# Tuning an antibody against a Pseudoalteromonas carrier protein

The target is a carrier domain-containing protein from Pseudoalteromonas.

Target sequence: MNSAELKSFFSDFLEQRGVEVAEGDIEQYNFVEEGALDSFELLSMILQIESQFGVKVTPSELMDESNAQLGALINTILAK

Starting antibody Fv, numbered sequentially along each chain: VH: QVQLKQSDAELVKPGASVKISCKASGYDLGKFLFHWVKQKPEQGLDWIGYIFPGFEFIKYNEKFKDKVTLTADKSSSTASMHLNSLTSEDSAVYFCKRAYKGEEYWGQGTTLTVSS VL: DILMTQSHKFMSTSVGDRVSITCKASQDISKALAWYQQKPGRSPKVLIYSASRRDTGVPDRFTGSGSGTDFTLTISNVQSEDLTDYFCQQRYSTPRTFGVGTKLELK

Structure prediction before any mutation:
Amino acid sequence: MNSAELKSFFSDFLEQRGVEVAEGDIEQYNFVEEGALDSFELLSMILQIESQFGVKVTPSELMDESNAQLGALINTILAK
Amino acid sequence: QVQLKQSDAELVKPGASVKISCKASGYDLGKFLFHWVKQKPEQGLDWIGYIFPGFEFIKYNEKFKDKVTLTADKSSSTASMHLNSLTSEDSAVYFCKRAYKGEEYWGQGTTLTVSS
Amino acid sequence: DILMTQSHKFMSTSVGDRVSITCKASQDISKALAWYQQKPGRSPKVLIYSASRRDTGVPDRFTGSGSGTDFTLTISNVQSEDLTDYFCQQRYSTPRTFGVGTKLELK
């Protein structure tokens, strides 16, 4: 599991749900506060991260201000 | 069609409390994140915070944490903002908004006037 | 808090002209900037998000640019309905903060 794999995962997940974020912009994207995903889509994302990468992300971590941008969230996932 | 309908204008006395409501029609309130914004004439906009009812999560701008309480009632599809200990500095137009997939829907605004 | 500065409170223009409204952040906010339009007595309407991306239904004459600390909203071929208030908002960190606005008026 590496940064590139996680960026690809988030980009694909968002794209499948009608949210296009250019690869160069993905690290700065604040997907929670921007309303990119509804609550069910966010839970699905958490479950797919666990399924694909073996890492648990809690709703509290997802909503934490320090993880507001995807780049920061990716670093949090990588540190697990 | 998404609509956010806010409660009517309020005229209240200093020291009172008020609840401003934001009714979301046509969908489950628990699915979305709702922001609140204060606008004073000639002073621009202040972000108050948001509530995400589906995750039971609330984030406040520190500036408002002792003034404002955000709530949501899924059964009535209503998000609400309670303001306490009102002063003339609380006189403003208050907006709720929903952001989803790059689109924003705003309530019409609720004018609060705090006057003796 | 990140301070958002719009250096011109008022700008004069004519219908058909091109005008640029600026916004400066007190720190690097990457591209996490939105532009809003607000007509008197109305709620704000987002025009641009992520510094340069138009919201659905926003005319092509509205263009956003910039990254880091310096951002510009350009209105080409100004229309009479464009003669209203514009403000920026940073979405980089909490609390989200707004510029005080620029009023675009008829010359």
């Amino acid at each position: 599991m590496n940064s590139a794999e996680l960026k690809s995962f988030f980009s694909d997940f968002l794209e499948q749900r009608g949210v296009e974020v250019a690869e160069g912009d993905i690290e700065q994207y604040n997907f929670v506060e921007e309303g990119a995903l509804d609550s069910f889509e966010l839970l699905s994302m958490i479950l797919q991260i666990e399924s694909q990468f073996g890492v648990k992300v809690t709703p509290s971590e997802l909503m934490d201000e320090s993880n507001a941008q995807l780049g920061a969230l990716i670093n949090t996932i990588l540190a697990k | 069609q998404v609509q956010l309908k806010q409660s009517d204008a309020e005229l209240v006395k200093p020291g009172a409390s008020v609840k401003i409501s934001c009714k979301a029609s046509g969908y489950d309130l628990g699915k979305f994140l709702f922001h609140w914004v204060k606008q004073k004439p000639e002073q621009g906009l202040d972000w108050i915070g948001y509530i995400f009812p589906g995750f039971e999560f609330i984030k406040y701008n520190e500036k408002f944490k002792d003034k404002v309480t955000l709530t949501a009632d899924k059964s009535s599809s209503t998000a609400s903002m309670h303001l306490n200990s009102l002063t003339s500095e609380d006189s403003a137009v208050y907006f709720c908004k929903r952001a989803y997939k790059g689109e924003e829907y705003w309530g019409q605004g609720t004018t609060l006037t705090v006057s003796s | 808090d990140i301070l958002m500065t719009q250096s011109h409170k008022f700008m004069s223009t004519s219908v058909g002209d091109r005008v640029s409204i600026t916004c400066k952040a007190s720190q690097d906010i990457s591209k996490a900037l939105a532009w809003y339009q607000q007509k008197p007595g109305r709620s704000p309407k987002v025009l641009i998000y992520s510094a340069s991306r138009r919201d659905t239904g926003v005319p092509d004459r509205f263009t956003g640019s910039g990254s880091g600390t310096d951002f510009t909203l350009t209105i080409s071929n100004v229309q009479s309905e464009d003669l209203t208030d514009y403000f920026c908002q940073q979405r980089y960190s909490t609390p989200r903060t707004f510029g005080v606005g620029t009023k675009l008026e008829l010359k």

All structures and binding effects here are computed, not measured.

## Mutant 1

Q: What happens when heavy Gly54 becomes Phe and light Ala32 becomes Ser?

A: The modelled interface improves, and this mutant becomes the incumbent. Glycine only grazes target Ser39, whereas the ring rests against Ser39 and Leu43, plausibly covering exposed hydrophobic surface. Light Ser32 makes faint contact with target Glu34, and heavy Gly30 loses its backbone hydrogen bond to target Ser39.

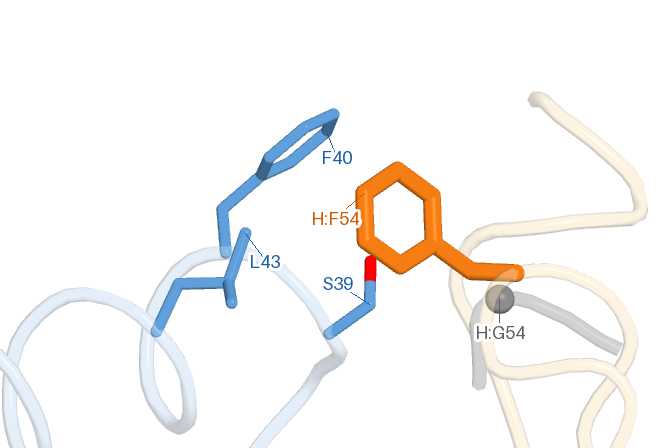
Heavy Gly54 to Phe beside target Ser39, Phe40 and Leu43, with old side chains gray, new ones orange and target residues blue. Throughout, dashed lines are the polar contacts of just the one model drawn; the text goes by what most predictions agree on, which may be fewer bonds.

## Mutant 2

Q: What about heavy Lys31 to Gln with light Asp55 to Ala?

A: The pair comes out ahead in the prediction and is kept. Gln31 trades a salt bridge with target Asp38 for a hydrogen bond, retaining its other contacts. Light position 55 has no steady contact either way, though removing an acid may suit this acidic target.

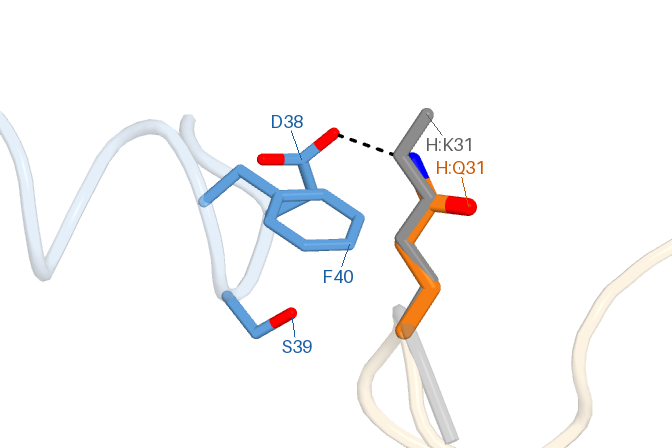
Heavy Lys31 to Gln with target Asp38, Ser39 and Phe40.

## Mutant 3

Q: How do heavy Gln31 to Arg and heavy Phe52 to Leu fare?

A: They score level with the incumbent, which stays. Arg31 restores the salt bridge to target Asp38, but Leu52 hardly reaches target Ser39, Leu42 and Met63, where the ring sat snugly. A gain and a loss may be cancelling.

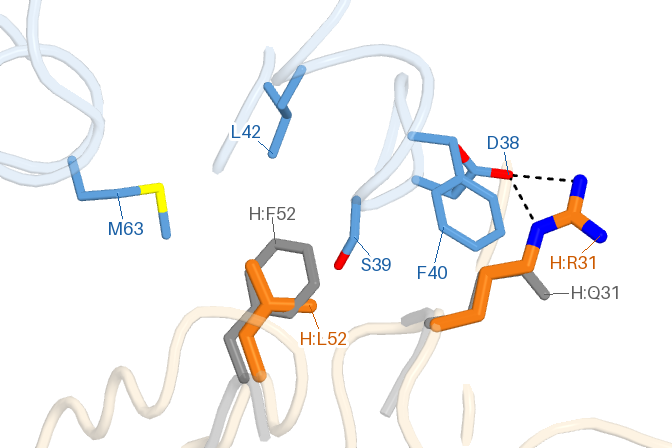
Heavy Gln31 to Arg and Phe52 to Leu with target Asp38, Ser39, Phe40, Leu42 and Met63.

## Mutant 4

Q: And heavy Phe52 to Ile with light Leu33 to Pro?

A: Computed binding goes down. Ile52 holds target Met63 but lets go of Ser39 and Leu42. Light Pro33 loses a faint contact with target Glu34 and might also distort its loop, so either change could be responsible.

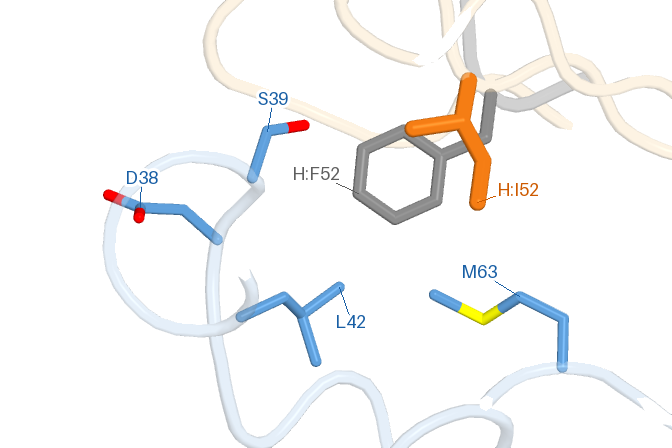
Heavy Phe52 to Ile with target Asp38, Ser39, Leu42 and Met63.

## Mutant 5

Q: What follows from heavy Lys101 to Ser and light Arg96 to Glu?

A: The modelled interface deteriorates sharply. Ser101 keeps the backbone bond to target Gly35 but loses the Glu41 salt bridge and contacts with Arg17, Val19 and Ala36. Light Glu96 puts a negative charge beside target Glu33, probably replacing attraction with repulsion.

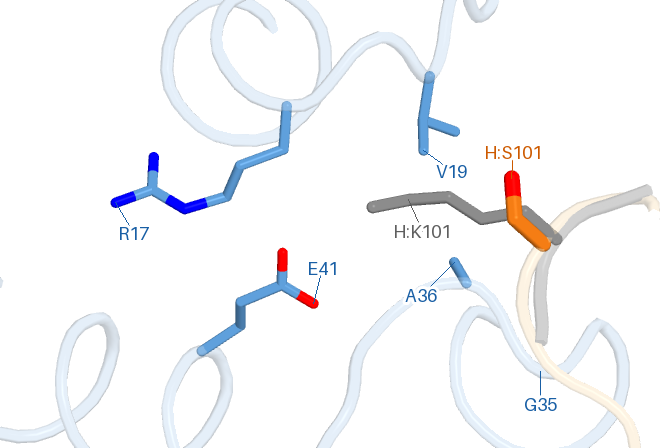
Heavy Lys101 to Ser with target Arg17, Val19, Gly35, Ala36 and Glu41.

## Mutant 6

Q: What if heavy Phe54 becomes Asn and heavy Lys101 becomes Gln?

A: Computed binding holds about steady, and neither change is kept. Asn54 gives up target Leu43 but hydrogen bonds to Ser39. Gln101 loses the target Glu41 salt bridge yet still reaches Arg17, Val19 and Ala36, suggesting that length and hydrogen bonding can stand in for charge.

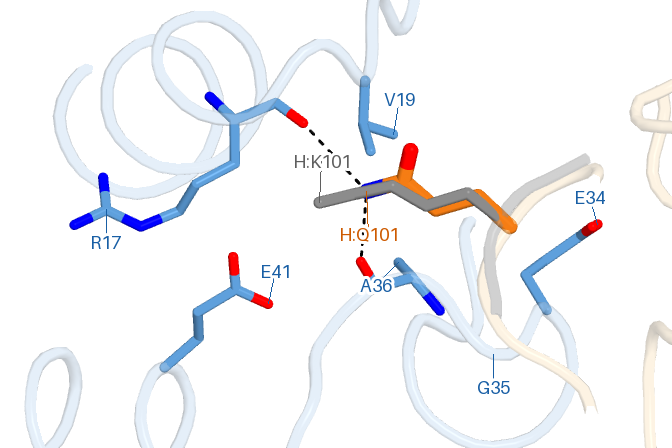
Heavy Lys101 to Gln with target Arg17, Val19, Glu34, Gly35, Ala36 and Glu41.

## Mutant 7

Q: How does heavy Gln31 to Tyr do alongside light Tyr92 to Phe?

A: This mutant scores far below the incumbent. Tyr31 loses target Asp38 altogether. Light Phe92 still lies against target Gln28 and Gln69, but its backbone bond to Asn30 disappears. Both changes remove polar contacts, and their costs cannot be separated.

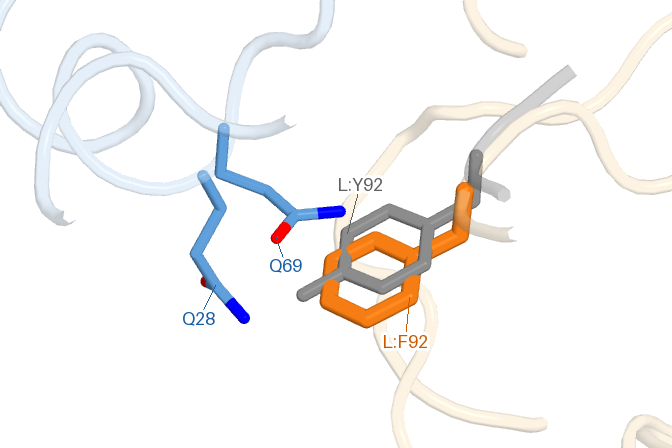
Light Tyr92 to Phe with target Gln28 and Gln69.

## Mutant 8

Q: What do light Lys31 to Val and light Arg53 to Lys do?

A: The prediction is essentially unchanged, so the incumbent stands. Val31 still touches target Asp25, and Lys53 still bonds to the backbone of target Glu20, but both salt bridges vanish. These two ion pairs appear to contribute little.

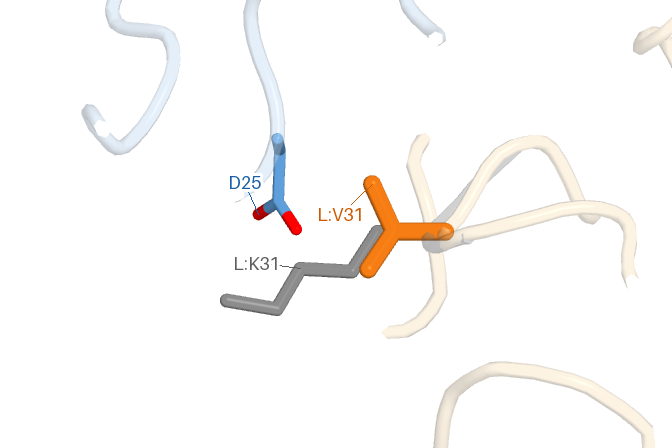
Light Lys31 to Val with target Asp25.

## Mutant 9

Q: What about light Ser30 to Met with light Ser93 to Asp?

A: Computed binding drops steeply. Met30 extends its contact from target Gln28 to Asp25 and Tyr29, while Asp93 loses weak contacts with target Asn30 and Gln69. Heavy Lys101 also loses target Val19 and Glu41. Another acid facing an acidic target may hurt, or methionine's bulk may unsettle the fit.

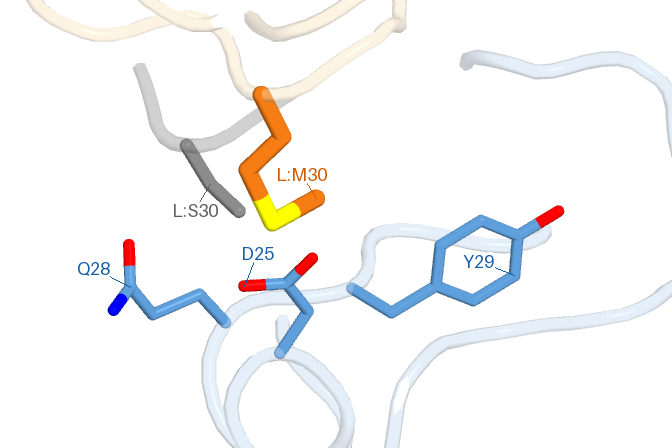
Light Ser30 to Met with target Asp25, Gln28 and Tyr29.

## Mutant 10

Q: Where do heavy Phe55 to Ala and light Tyr92 to Met lead?

A: They come out far behind in the prediction. Ala55 abandons target Ser39, Leu42, Leu43 and Pro59, a largely hydrophobic patch well suited to a ring. Light Met92 keeps target Gln28 but loses Asn30 and Gln69, so two parts of the interface thin out together.

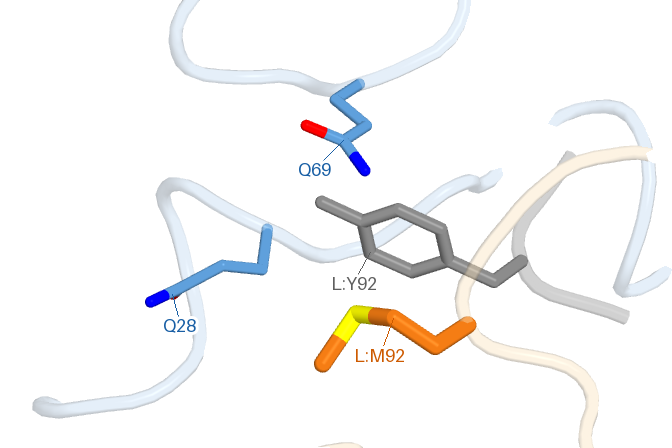
Light Tyr92 to Met with target Gln28 and Gln69.

## Mutant 11

Q: What happens with light Ser30 to Arg and light Tyr92 to His?

A: The pair is expected to reduce affinity. Arg30 only brushes target Asp25 and Gln28, forming no salt bridge, and His92 holds none of tyrosine's contacts. A positive charge near an acid seems to offer little unless the two actually pair.

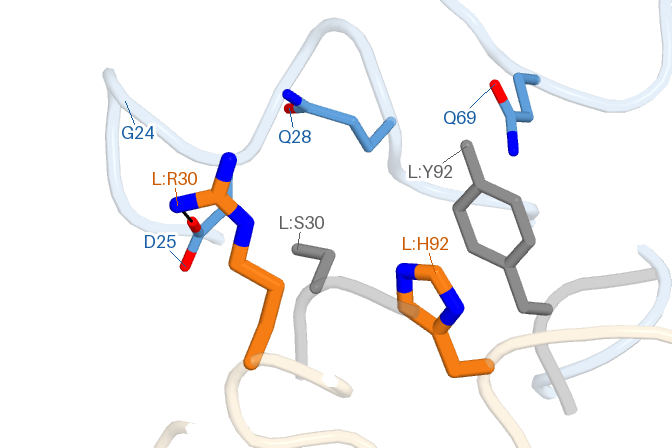
Light Ser30 to Arg and Tyr92 to His with target Gly24, Asp25, Gln28 and Gln69.

## Mutant 12

Q: What if heavy Phe32 and heavy Phe52 both become Tyr?

A: The modelled interface deteriorates badly. Tyr32 still touches target Asp38, and Tyr52 keeps its packing while adding a hydrogen bond to the backbone of target Leu37. These contacts do not explain the drop, though burying hydroxyls may be costly and some contacts elsewhere fade.

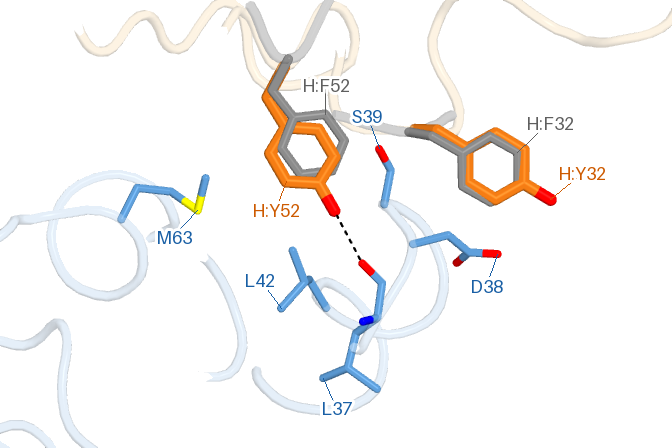
Heavy Phe32 to Tyr and Phe52 to Tyr with target Leu37, Asp38, Ser39, Leu42 and Met63.

## Mutant 13

Q: How do heavy Tyr100 to Val and light Asp28 to Ser compare with the incumbent?

A: They score far below it, and the antibody shifts on the target. Tyr100 lies against target Leu37, Asp38 and Glu41 and hydrogen bonds to Glu41, whereas valine merely skims Gly35. Light Ser28 also loses the hydrogen bond to target Gln28.

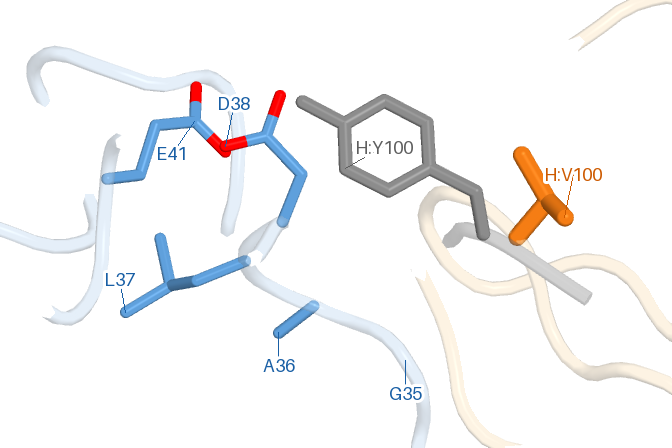
Heavy Tyr100 to Val with target Gly35, Ala36, Leu37, Asp38 and Glu41.

## Mutant 14

Q: And heavy Tyr100 to Met, again with light Asp28 to Ser?

A: Computed binding again falls a long way. Methionine is longer than valine but likewise only skims target Gly35. Tyrosine's ring and hydroxyl probably matter, although both mutants share the light Ser28 change and its lost hydrogen bond.

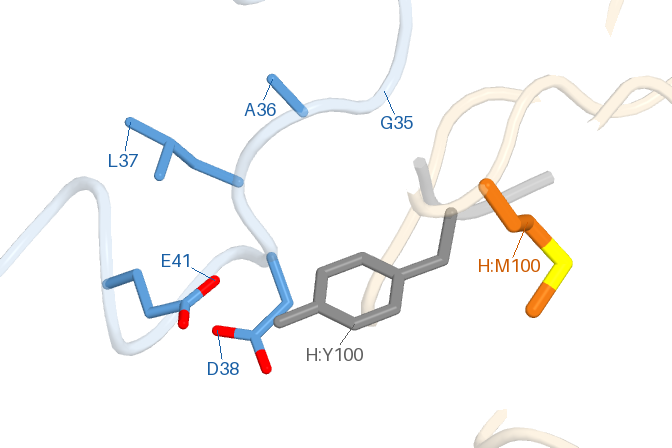
Heavy Tyr100 to Met with target Gly35, Ala36, Leu37, Asp38 and Glu41.

## Mutant 15

Q: What comes of heavy Gln31 to Arg with light Arg96 to Leu?

A: The pair is expected to enhance affinity and becomes the incumbent. Arg31 forms a salt bridge with target Asp38. Light Leu96 still touches target Glu33 without bonding to it, while heavy Lys59 and Tyr50 take over with a salt bridge and a hydrogen bond. That handover may be why leucine is tolerated where mutant 5's glutamate seems not to be.

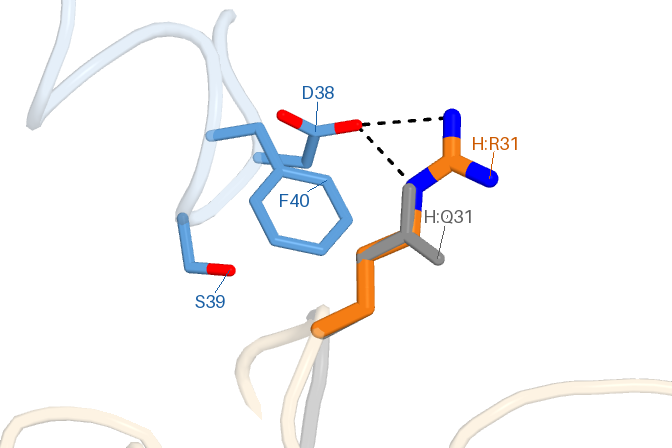
Heavy Gln31 to Arg with target Asp38, Ser39 and Phe40.

## Mutant 16

Q: What about light Ser50 to Met with light Thr94 to Ser?

A: They finish roughly even in the prediction and are not kept. Met50 gains packing against target Tyr29 and Glu34. Ser94 retains its backbone bond to target Glu65 but loses the side-chain bond and its contact with Glu33, perhaps offsetting that gain.

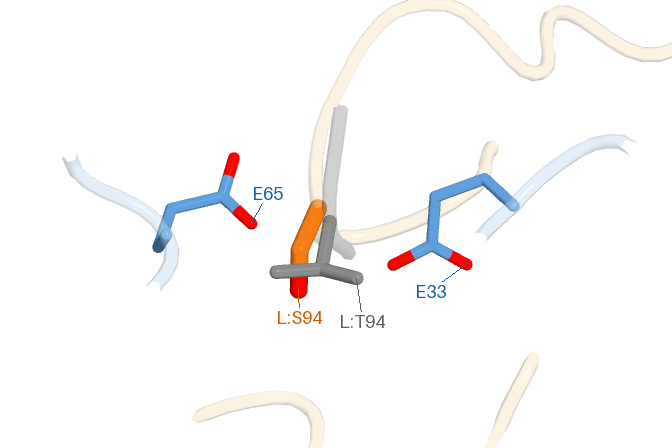
Light Thr94 to Ser with target Glu33 and Glu65.

## What this target wants

Mutant 15 is the best design, scoring far above the start with a confidently predicted interface. It carries heavy Lys31 to Arg and Gly54 to Phe, plus light Ala32 to Ser, Asp55 to Ala and Arg96 to Leu.

Final sequence: VH: QVQLKQSDAELVKPGASVKISCKASGYDLGRFLFHWVKQKPEQGLDWIGYIFPFFEFIKYNEKFKDKVTLTADKSSSTASMHLNSLTSEDSAVYFCKRAYKGEEYWGQGTTLTVSS VL: DILMTQSHKFMSTSVGDRVSITCKASQDISKSLAWYQQKPGRSPKVLIYSASRRATGVPDRFTGSGSGTDFTLTISNVQSEDLTDYFCQQRYSTPLTFGVGTKLELK

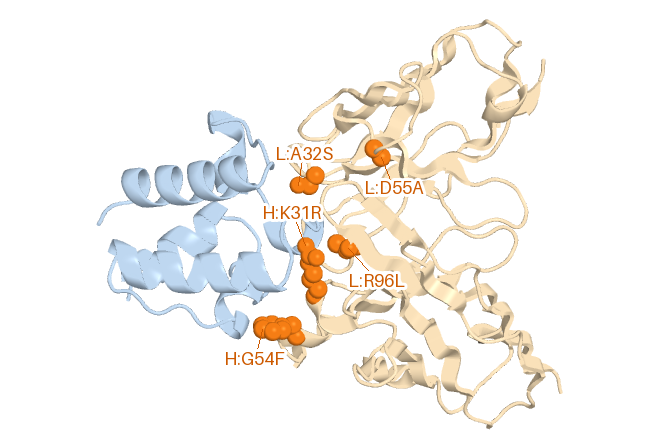
The final complex, target pale blue and binder pale orange, with side chains that differ from the start as orange spheres.

Because changes come in pairs, advice on single positions is inference. The predictions favor phenylalanines at heavy 52 and 55 over target Leu42, Pro59 and Met63, with heavy 54 taking Phe or possibly Asn. Around target Asp38 and Glu41, they favor Arg or Gln at heavy 31, Tyr at heavy 100 and a long hydrogen bond donor at heavy 101. Light 92 does best as Tyr against target Gln28 and Gln69. Light 96 can be Leu when heavy Tyr50 and Lys59 satisfy target Glu33, and the salt bridges from light 31 and 53 look optional.

The predictions disfavor new acids at light 93 or 96, tyrosines at heavy 32 and 52 together, and stripping the rings from heavy 55, heavy 100 or light 92.